# Designing a nanobody against a glutaredoxin-like protein

The target is a glutaredoxin-like protein from Unionidae: MISLNQFRVLLAPLSFRLKTPAGLCSNDHCVRRLQLLMQMSTNSADKPLPKLFMFTKPQCGLCEEAKEVLKPYQHRFHFEEVNILLPENKEWFEKYRYEIPVFHFEGEFLMKYCVNTKVLETALKEYETFPL

The starting nanobody, numbered sequentially along its chain: QVQLQESGGGLVQAGGSLRLSCAASGRTDGIKAMAWFRQTPGKEREFVAAIDRDGSRTLYADSVKGRLTISRGNAKNTVSLQMNVLKPDDTAVYYCAARGGFFRPRSIYWGQGTQVTVSS

The predicted pose of the binder on its target:
């Protein structure tokens, strides 16, 4: 599955990619530079993307704001929302109901209330250097 | 603080086999995964293989799939790299590495490396 999340979504739907980034820089040059940066990884391996969980609930303004901050990073992780109001998530509700959004990275608490991009970038780089 | 000690490197003819071992000591409770990397002169260090704490997940570089096998050793926090059908291109210094969690302290610990030389 091609990652059409954040930036590839701008290239797909195919007709719409022409509108958003066209005027600021050449779409070819911007896309090519991003691809080159991604290809500068020295590893030729089937690296799984790390899992980022966001503990959330319906109608959570801070959670929506956090997702906007995450958009530039979406190609670097698998994102999953955990609705703490669902019955199967009662222990998460009890733990996090006053603290959402809460983020876990590869099964460990990472940050809460908002996205701290320095913390996120550090976790991503460590995983990308040494997966698992 | 974690210390890593590699062993098992050496000289071997093409087509041969070697088994590398690495033991972690010190404060090892936080180690989540161990791995092997390798480096030839003039090139950046290259990922070879990784294995998680309980051995349930492994990952290999495409260049070594089917020839090299990472496994957990009998002792806690020990890994091995079984290297079969070795080629001259496998000649490198092999480094053991261990990674802690993604919280503080977040560290990758490295061994001093062991030379593997594959002659034609």
């Amino acid at each position: 599955m091609i990652s059409l999340n954040q930036f590839r979504v701008l290239l797909a739907p195919l007709s719409f990619r022409l509108k958003t980034p066209a005027g600021l820089c050449s779409n070819d040059h911007c896309v090519r530079r991003l691809q080159l940066l991604m290809q500068m990884s020295t590893n030729s391996a089937d690296k799984p993307l790390p899992k980022l969980f966001m503990f959330t609930k319906p109608q959570c303004g801070l959670c929506e704001e956090a997702k906007e901050v995450l958009k530039p990073y979406q190609h670097r992780f698998h994102f999953e929302e955990v609705n703490i109001l669902l019955p199967e998530n009662k222990e998460w509700f009890e733990k996090y109901r006053y603290e959402i959004p809460v983020f876990h990275f590869e099964g460990e608490f990472l940050m809460k209330y908002c996205v701290n991009t320095k913390v996120l970038e550090t976790a991503l780089k460590e995983y990308e250097t040494f997966p698992l | 603080q974690v210390q890593l000690q590699e062993s098992g490197g050496g000289l071997v003819q093409a087509g041969g086999s070697l088994r590398l071992s690495c033991a972690a000591s010190g404060r090892t409770d936080g180690i989540k995964a161990m791995a092997w990397f390798r480096q030839t002169p003039g090139k950046e260090r290259e990922f070879v293989a990784a294995i998680d704490r309980d051995g349930s997940r492994t990952l290999y570089a495409d260049s070594v799939k089917g020839r090299l096998t990472i496994s957990r050793g009998n002792a806690k926090n020990t890994v091995s790299l079984q290297m079969n059908v070795l080629k001259p291109d496998d000649t490198a210094v092999y480094y053991c590495a261990a990674r802690g969690g993604f919280f503080r302290p977040r560290s990758i610990y490295w061994g001093q490396g062991t030379q593997v030389t594959v002659s034609s």

All structures and binding effects here are predictions from modelled interfaces, not measurements.

## L59→T

Problem. Binder L59 lies in CDR2, with no assignable contacts because the starting design has no reliable pose. Is L59→T predicted to retain less affinity than the start?

Solution. No, it is predicted to hold more, and it becomes the working design. T59 rests against target P131 and L132, the last two residues of the chain. A shorter side chain may let this tail settle against the binder.

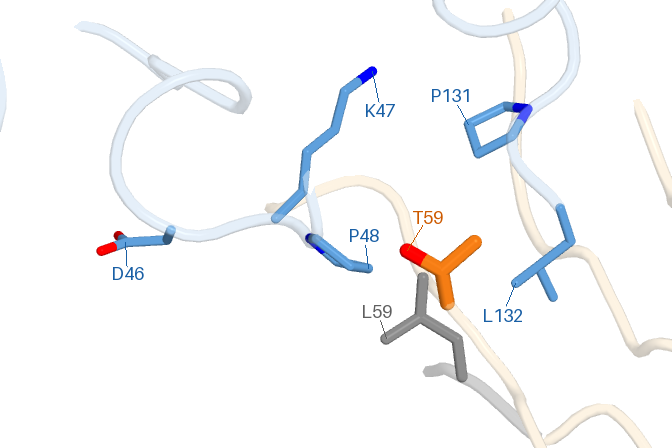
L59→T near target P48, P131 and L132, with the old side chain gray, the new one orange and target residues blue. Throughout, dashed lines are the polar contacts of just the one model drawn; only those that persist from model to model count as bonds in the text.

## K32→R

Problem. Binder K32, in CDR1, grazes target E108. Is the nanobody a worse predicted binder after K32→R?

Solution. Yes, it is expected to bind worse, and the substitution is dropped. No dependable pose emerges. Arginine keeps the positive charge that should suit glutamate, so the contacts offer no explanation.

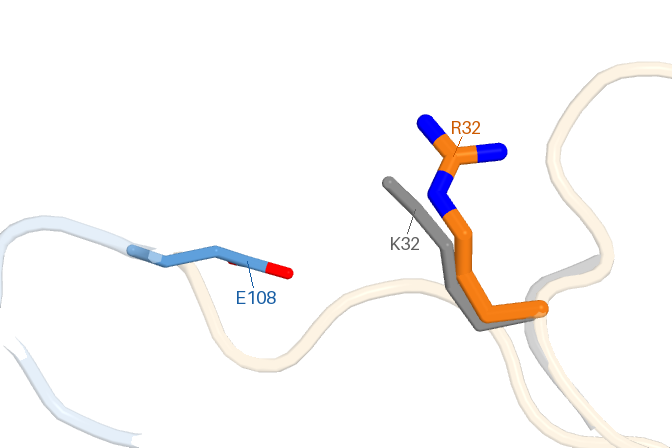
K32→R overlaid on the earlier pose, beside target E108.

## I51→V

Problem. Binder I51, in CDR2, only brushes target L132. Is the I51→V design worth synthesizing for tighter binding?

Solution. Probably not; predicted binding looks unchanged, so I51 stays. Valine makes the same faint contact, suggesting that isoleucine's extra carbon adds little. Elsewhere, binder R106 loses its salt bridge to target E126 at no evident cost.

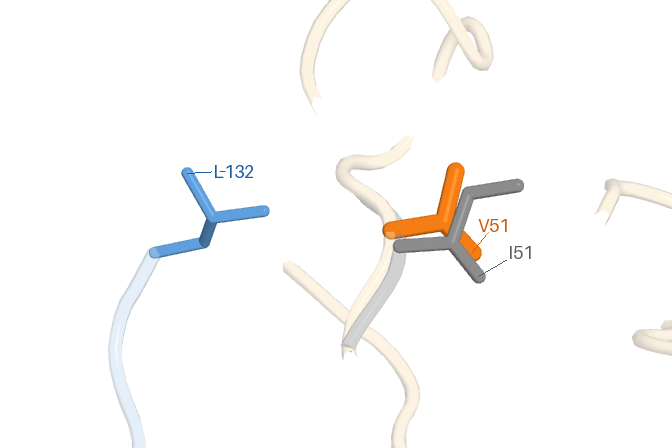
I51→V beside target L132.

## R57→K

Problem. Binder R57, in CDR2, forms a salt bridge with target E106 and leans on target L132. Does predicted binding get worse or better with R57→K?

Solution. Worse, most likely, so R57 stays. The model cannot place this design with confidence. Lysine keeps the charge, which suggests that arginine's reach or its flat guanidinium group also matters.

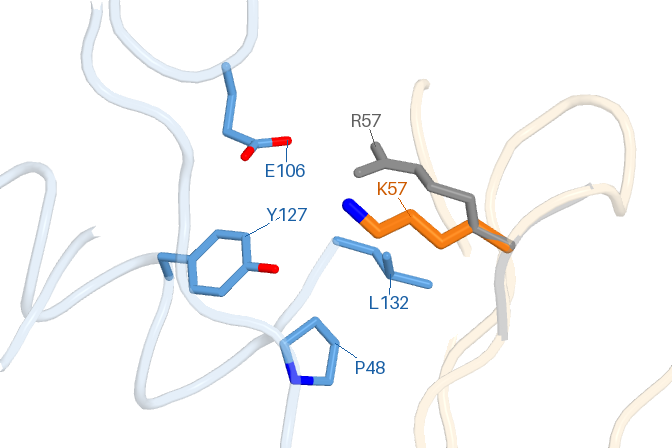
R57→K overlaid on the earlier pose, near target E106 and L132.

## M34→W, A35→V and R57→Q

Problem. In CDR1, binder M34 skims target F130 and binder A35 sits against it. Binder R57 contacts target E106 and L132. Do M34→W, A35→V and R57→Q together impair predicted binding?

Solution. Yes, it is severely impaired, and none is kept. No reliable pose remains. Larger side chains may crowd F130, and neutral glutamine cannot form a salt bridge, but these effects cannot be separated.

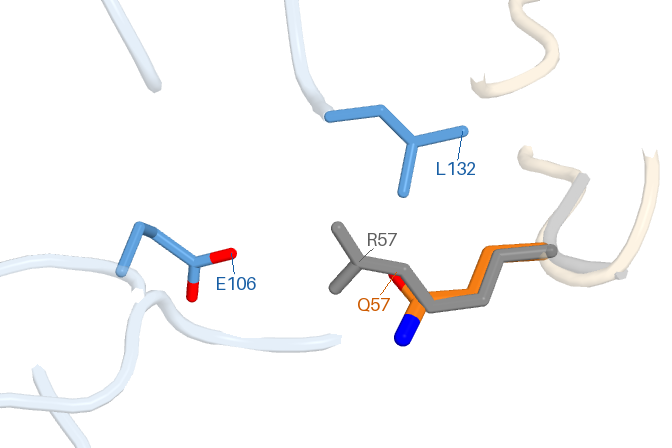
R57→Q overlaid on the earlier pose, near target E106 and L132.

## A98→G

Problem. Binder A98, in CDR3, lightly touches target F130. Up, down or flat: predicted binding after A98→G?

Solution. Flat, and the working design keeps A98. Glycine has no lasting target contact, while binder K65 gains a salt bridge to target D46. The alanine methyl group probably contributes little.

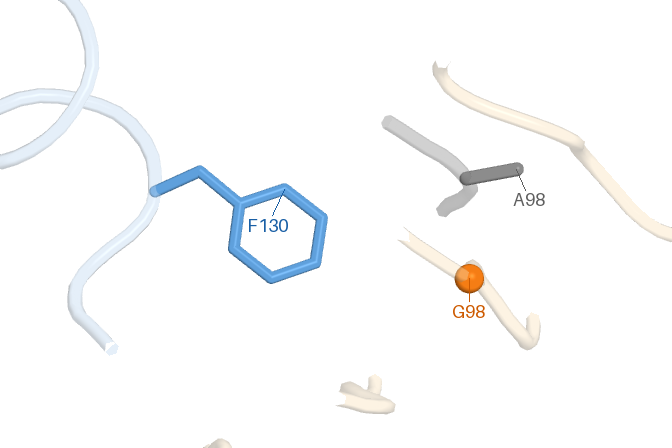
A98→G beside target F130.

## A98→M

Problem. Binder A98 still sits at the edge of target F130. Does A98→M leave less predicted affinity than the working design has?

Solution. Yes, it leaves less, and methionine is set aside. The design has no trustworthy pose. Since glycine is tolerated, this position may simply lack room for a long side chain.

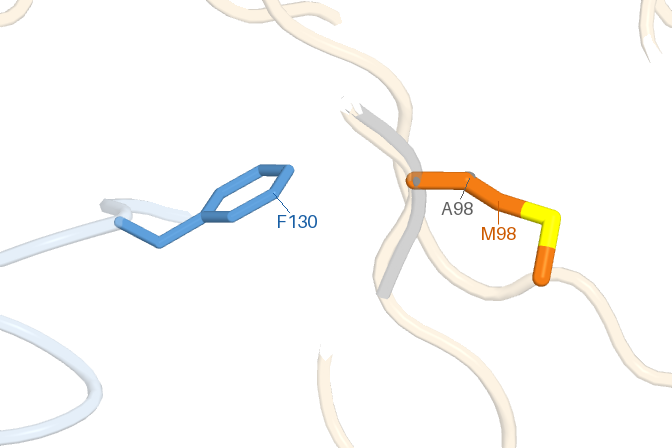
A98→M overlaid on the earlier pose, beside target F130.

## A33→G, A35→L and A98→L

Problem. Binder A33, in CDR1, nestles against target F130 and L132. Binder A35 also presses on F130, and A98 grazes it. Is the nanobody a worse predicted binder after A33→G, A35→L and A98→L?

Solution. Yes, it is expected to bind far worse, and all three are discarded. No convincing pose is found. The leucines may fill space that F130 needs, and glycine removes a packing surface, though no single cause is isolated.

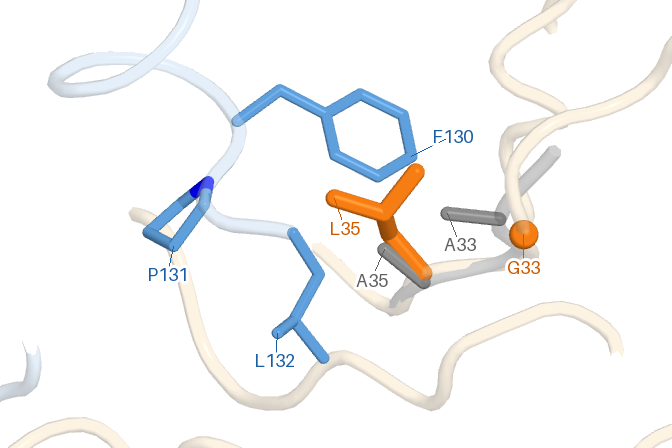
A35→L and A33→G overlaid on the earlier pose, near target F130, P131 and L132.

## F102→R

Problem. Binder F102, in CDR3, lies against target F105, E106, E126 and Y127. Is the F102→R design worth synthesizing for tighter binding?

Solution. No, it is predicted to bind worse, so F102 stays. Its pose is uncertain. The two glutamates might seem to invite a positive charge, but aromatic packing with F105 and Y127 probably matters more.

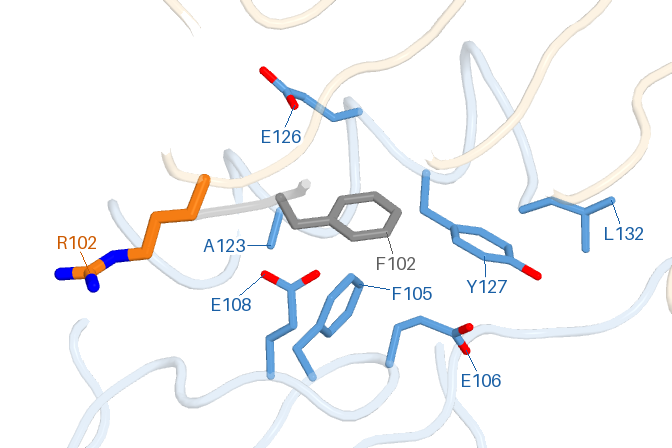
F102→R overlaid on the earlier pose, among target F105, E106, E126 and Y127.

## R106→S

Problem. Binder R106, in CDR3, rests on target E126 and forms a salt bridge with it. Does predicted binding get worse or better with R106→S?

Solution. Most likely neither, and the working design is unchanged. Serine hydrogen-bonds to E126 instead. A small polar group appears sufficient here, so the charge pair seems dispensable.

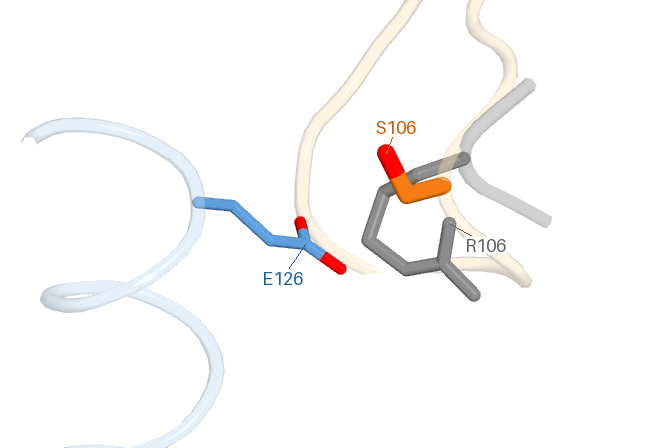
R106→S beside target E126.

## R57→Y, F103→R and R106→H

Problem. Binder R57 contacts target E106 and L132, and binder R106 pairs with target E126. Binder F103, in CDR3, covers target strand residues E108, F109 and L110. Do R57→Y, F103→R and R106→H impair predicted binding?

Solution. Yes, it is impaired, and none carries forward. The model finds no settled pose. Losing the charge at binder position 57 or the ring at 103 could be responsible, but this design cannot apportion the blame.

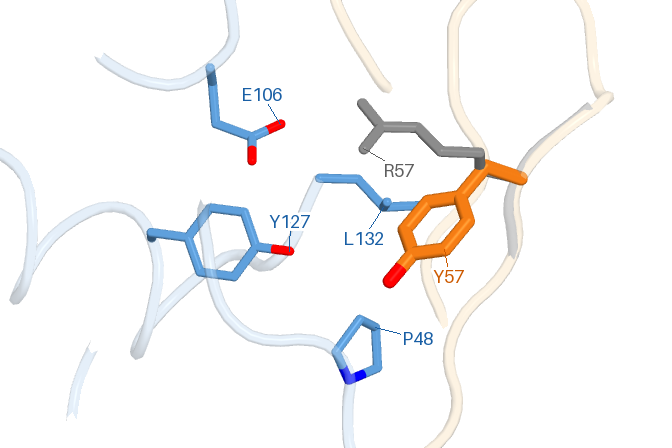
R57→Y overlaid on the earlier pose, near target E106 and L132.

## K32→R, G100→L and F102→W

Problem. Binder K32 grazes target E108, and binder G100, in CDR3, has no consistent target contact. Binder F102 lies against target F105, E106, E126 and Y127. Up, down or flat: predicted binding after K32→R, G100→L and F102→W?

Solution. Up, and all three enter the working design. R32 forms a salt bridge with target E108 and hydrogen-bonds to the backbone of target E106. W102 keeps the old contacts, extends to target E108 and L132, and makes a backbone hydrogen bond to E108. L100 still has no consistent contact. Elsewhere, binder F103 reaches target A123, and binder R106 loses its salt bridge.

The larger aromatic ring plausibly fills its site better, but no substitution can take sole credit. K32→R alone lowers predicted binding, so any benefit from it seems to depend on its companions.

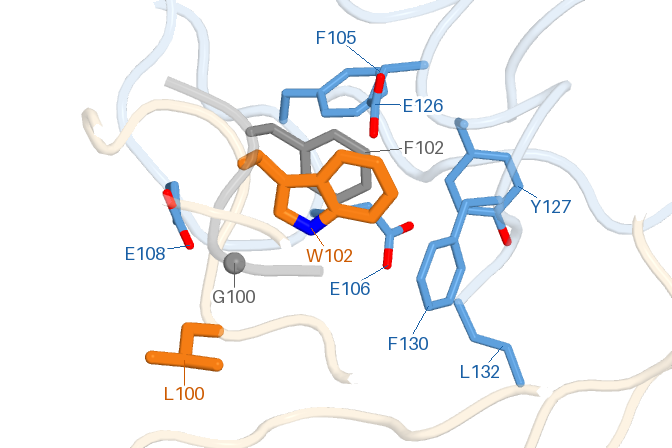
F102→W and G100→L near target F105, E106, E108, E126, Y127 and L132.

## R57→K alongside R32, L100 and W102

Problem. In the current working design, binder R57 rests on target L132 without a salt bridge to target E106. Is R57→K now predicted to retain less affinity?

Solution. Yes, far less, and R57 stays. The design cannot be placed reliably. With no salt bridge to lose, the result suggests that arginine's shape against L132 matters beyond its charge.

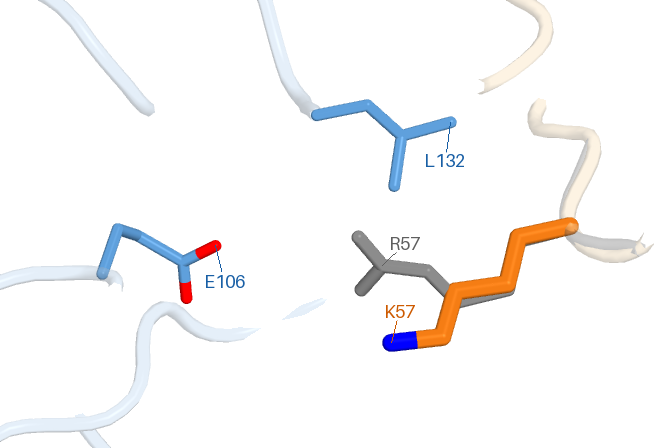
R57→K overlaid on the earlier pose, near target E106 and L132.

## T59→L

Problem. Binder T59 now touches target P48, P131 and L132. Is the nanobody a worse predicted binder after T59→L?

Solution. Yes, it is expected to bind far worse, and leucine is rejected. L59 touches the same three residues. Elsewhere, binder R32 gains packing on target E108, binder R99 hydrogen-bonds to the backbone of target L132, and binder S107 hydrogen-bonds to target E126. These contacts do not explain the drop, though leucine may be too bulky between the prolines.

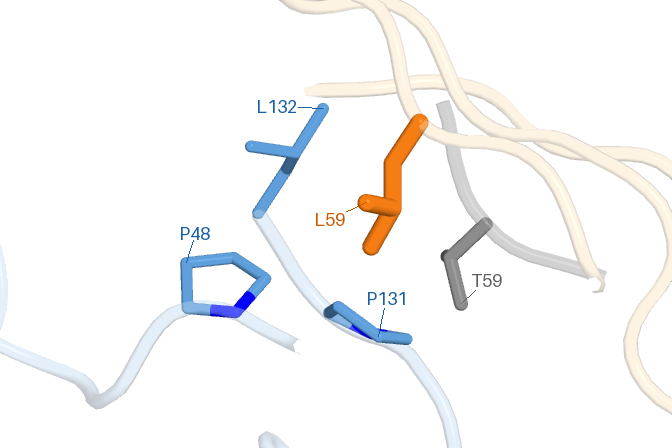
T59→L near target P48, P131 and L132.

## T59→A

Problem. Binder T59 remains against target P48, P131 and L132. Is the T59→A design worth synthesizing for tighter binding?

Solution. Yes, likely worth it: predicted binding improves, and this becomes the working design. A59 touches only P131, while binder framework residue K65 gains packing on target D46. Alanine outperforms threonine, which outperforms leucine, suggesting that less bulk lets the surfaces fit together better.

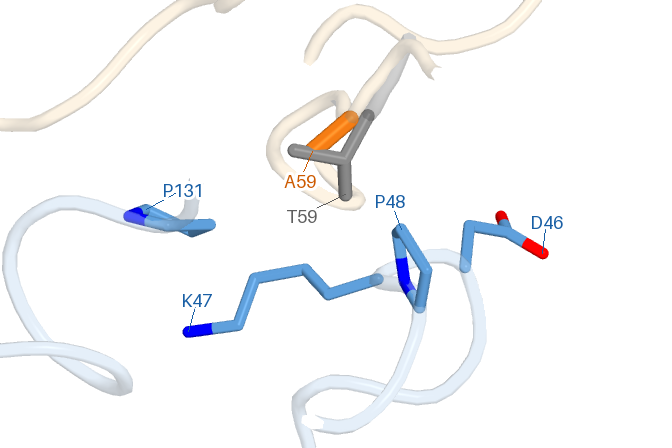
T59→A with the old binder overlaid on the new pose, near target D46, K47, P48 and P131.

## What the predictions favor

The best design carries K32→R, L59→A, G100→L and F102→W. It is predicted to bind far better than the start, with moderate confidence in its interface.

Its sequence is: QVQLQESGGGLVQAGGSLRLSCAASGRTDGIRAMAWFRQTPGKEREFVAAIDRDGSRTAYADSVKGRLTISRGNAKNTVSLQMNVLKPDDTAVYYCAARLGWFRPRSIYWGQGTQVTVSS

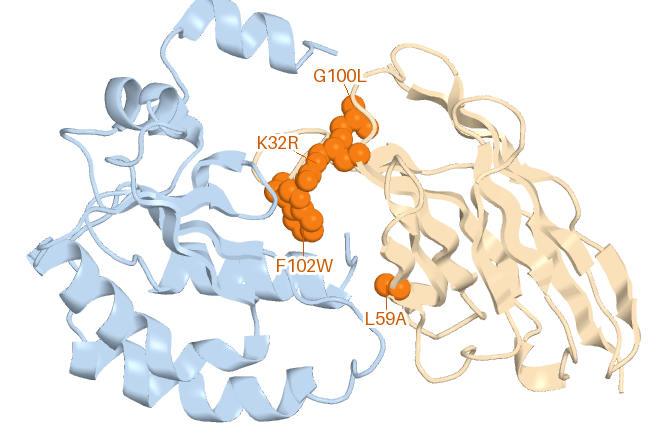
The final complex, with the target pale blue, the binder pale orange and side chains that differ from the start as orange spheres.

The predictions favor a largely nonpolar cradle for the target's tail. Target F130 meets binder A35, F37, A97, R99 and I108, with R99 also hydrogen-bonding to its backbone. Target P131 meets binder F47 and A59, and target L132 meets binder A33, A50, R57 and W102. Small side chains are favored at binder positions 59 and 98, and probably at 35, although that position changes only in combinations.

Beside the tail, the favored design lays binder aromatics W102 and F103 across the target's strand and helix surface, including F105, L110, A123 and Y127. Binder R32, R57 and K65 form salt bridges with target E108, E106 and D46, respectively. Arginine is favored at binder position 57, but at 32 it is supported only alongside L100 and W102. Binder positions 51 and 106 tolerate the smaller residues tried.

The predictions argue against adding bulk around the tail, treating lysine and arginine as interchangeable, or trading the binder's aromatic ring at 102 for a charge merely because glutamates lie nearby.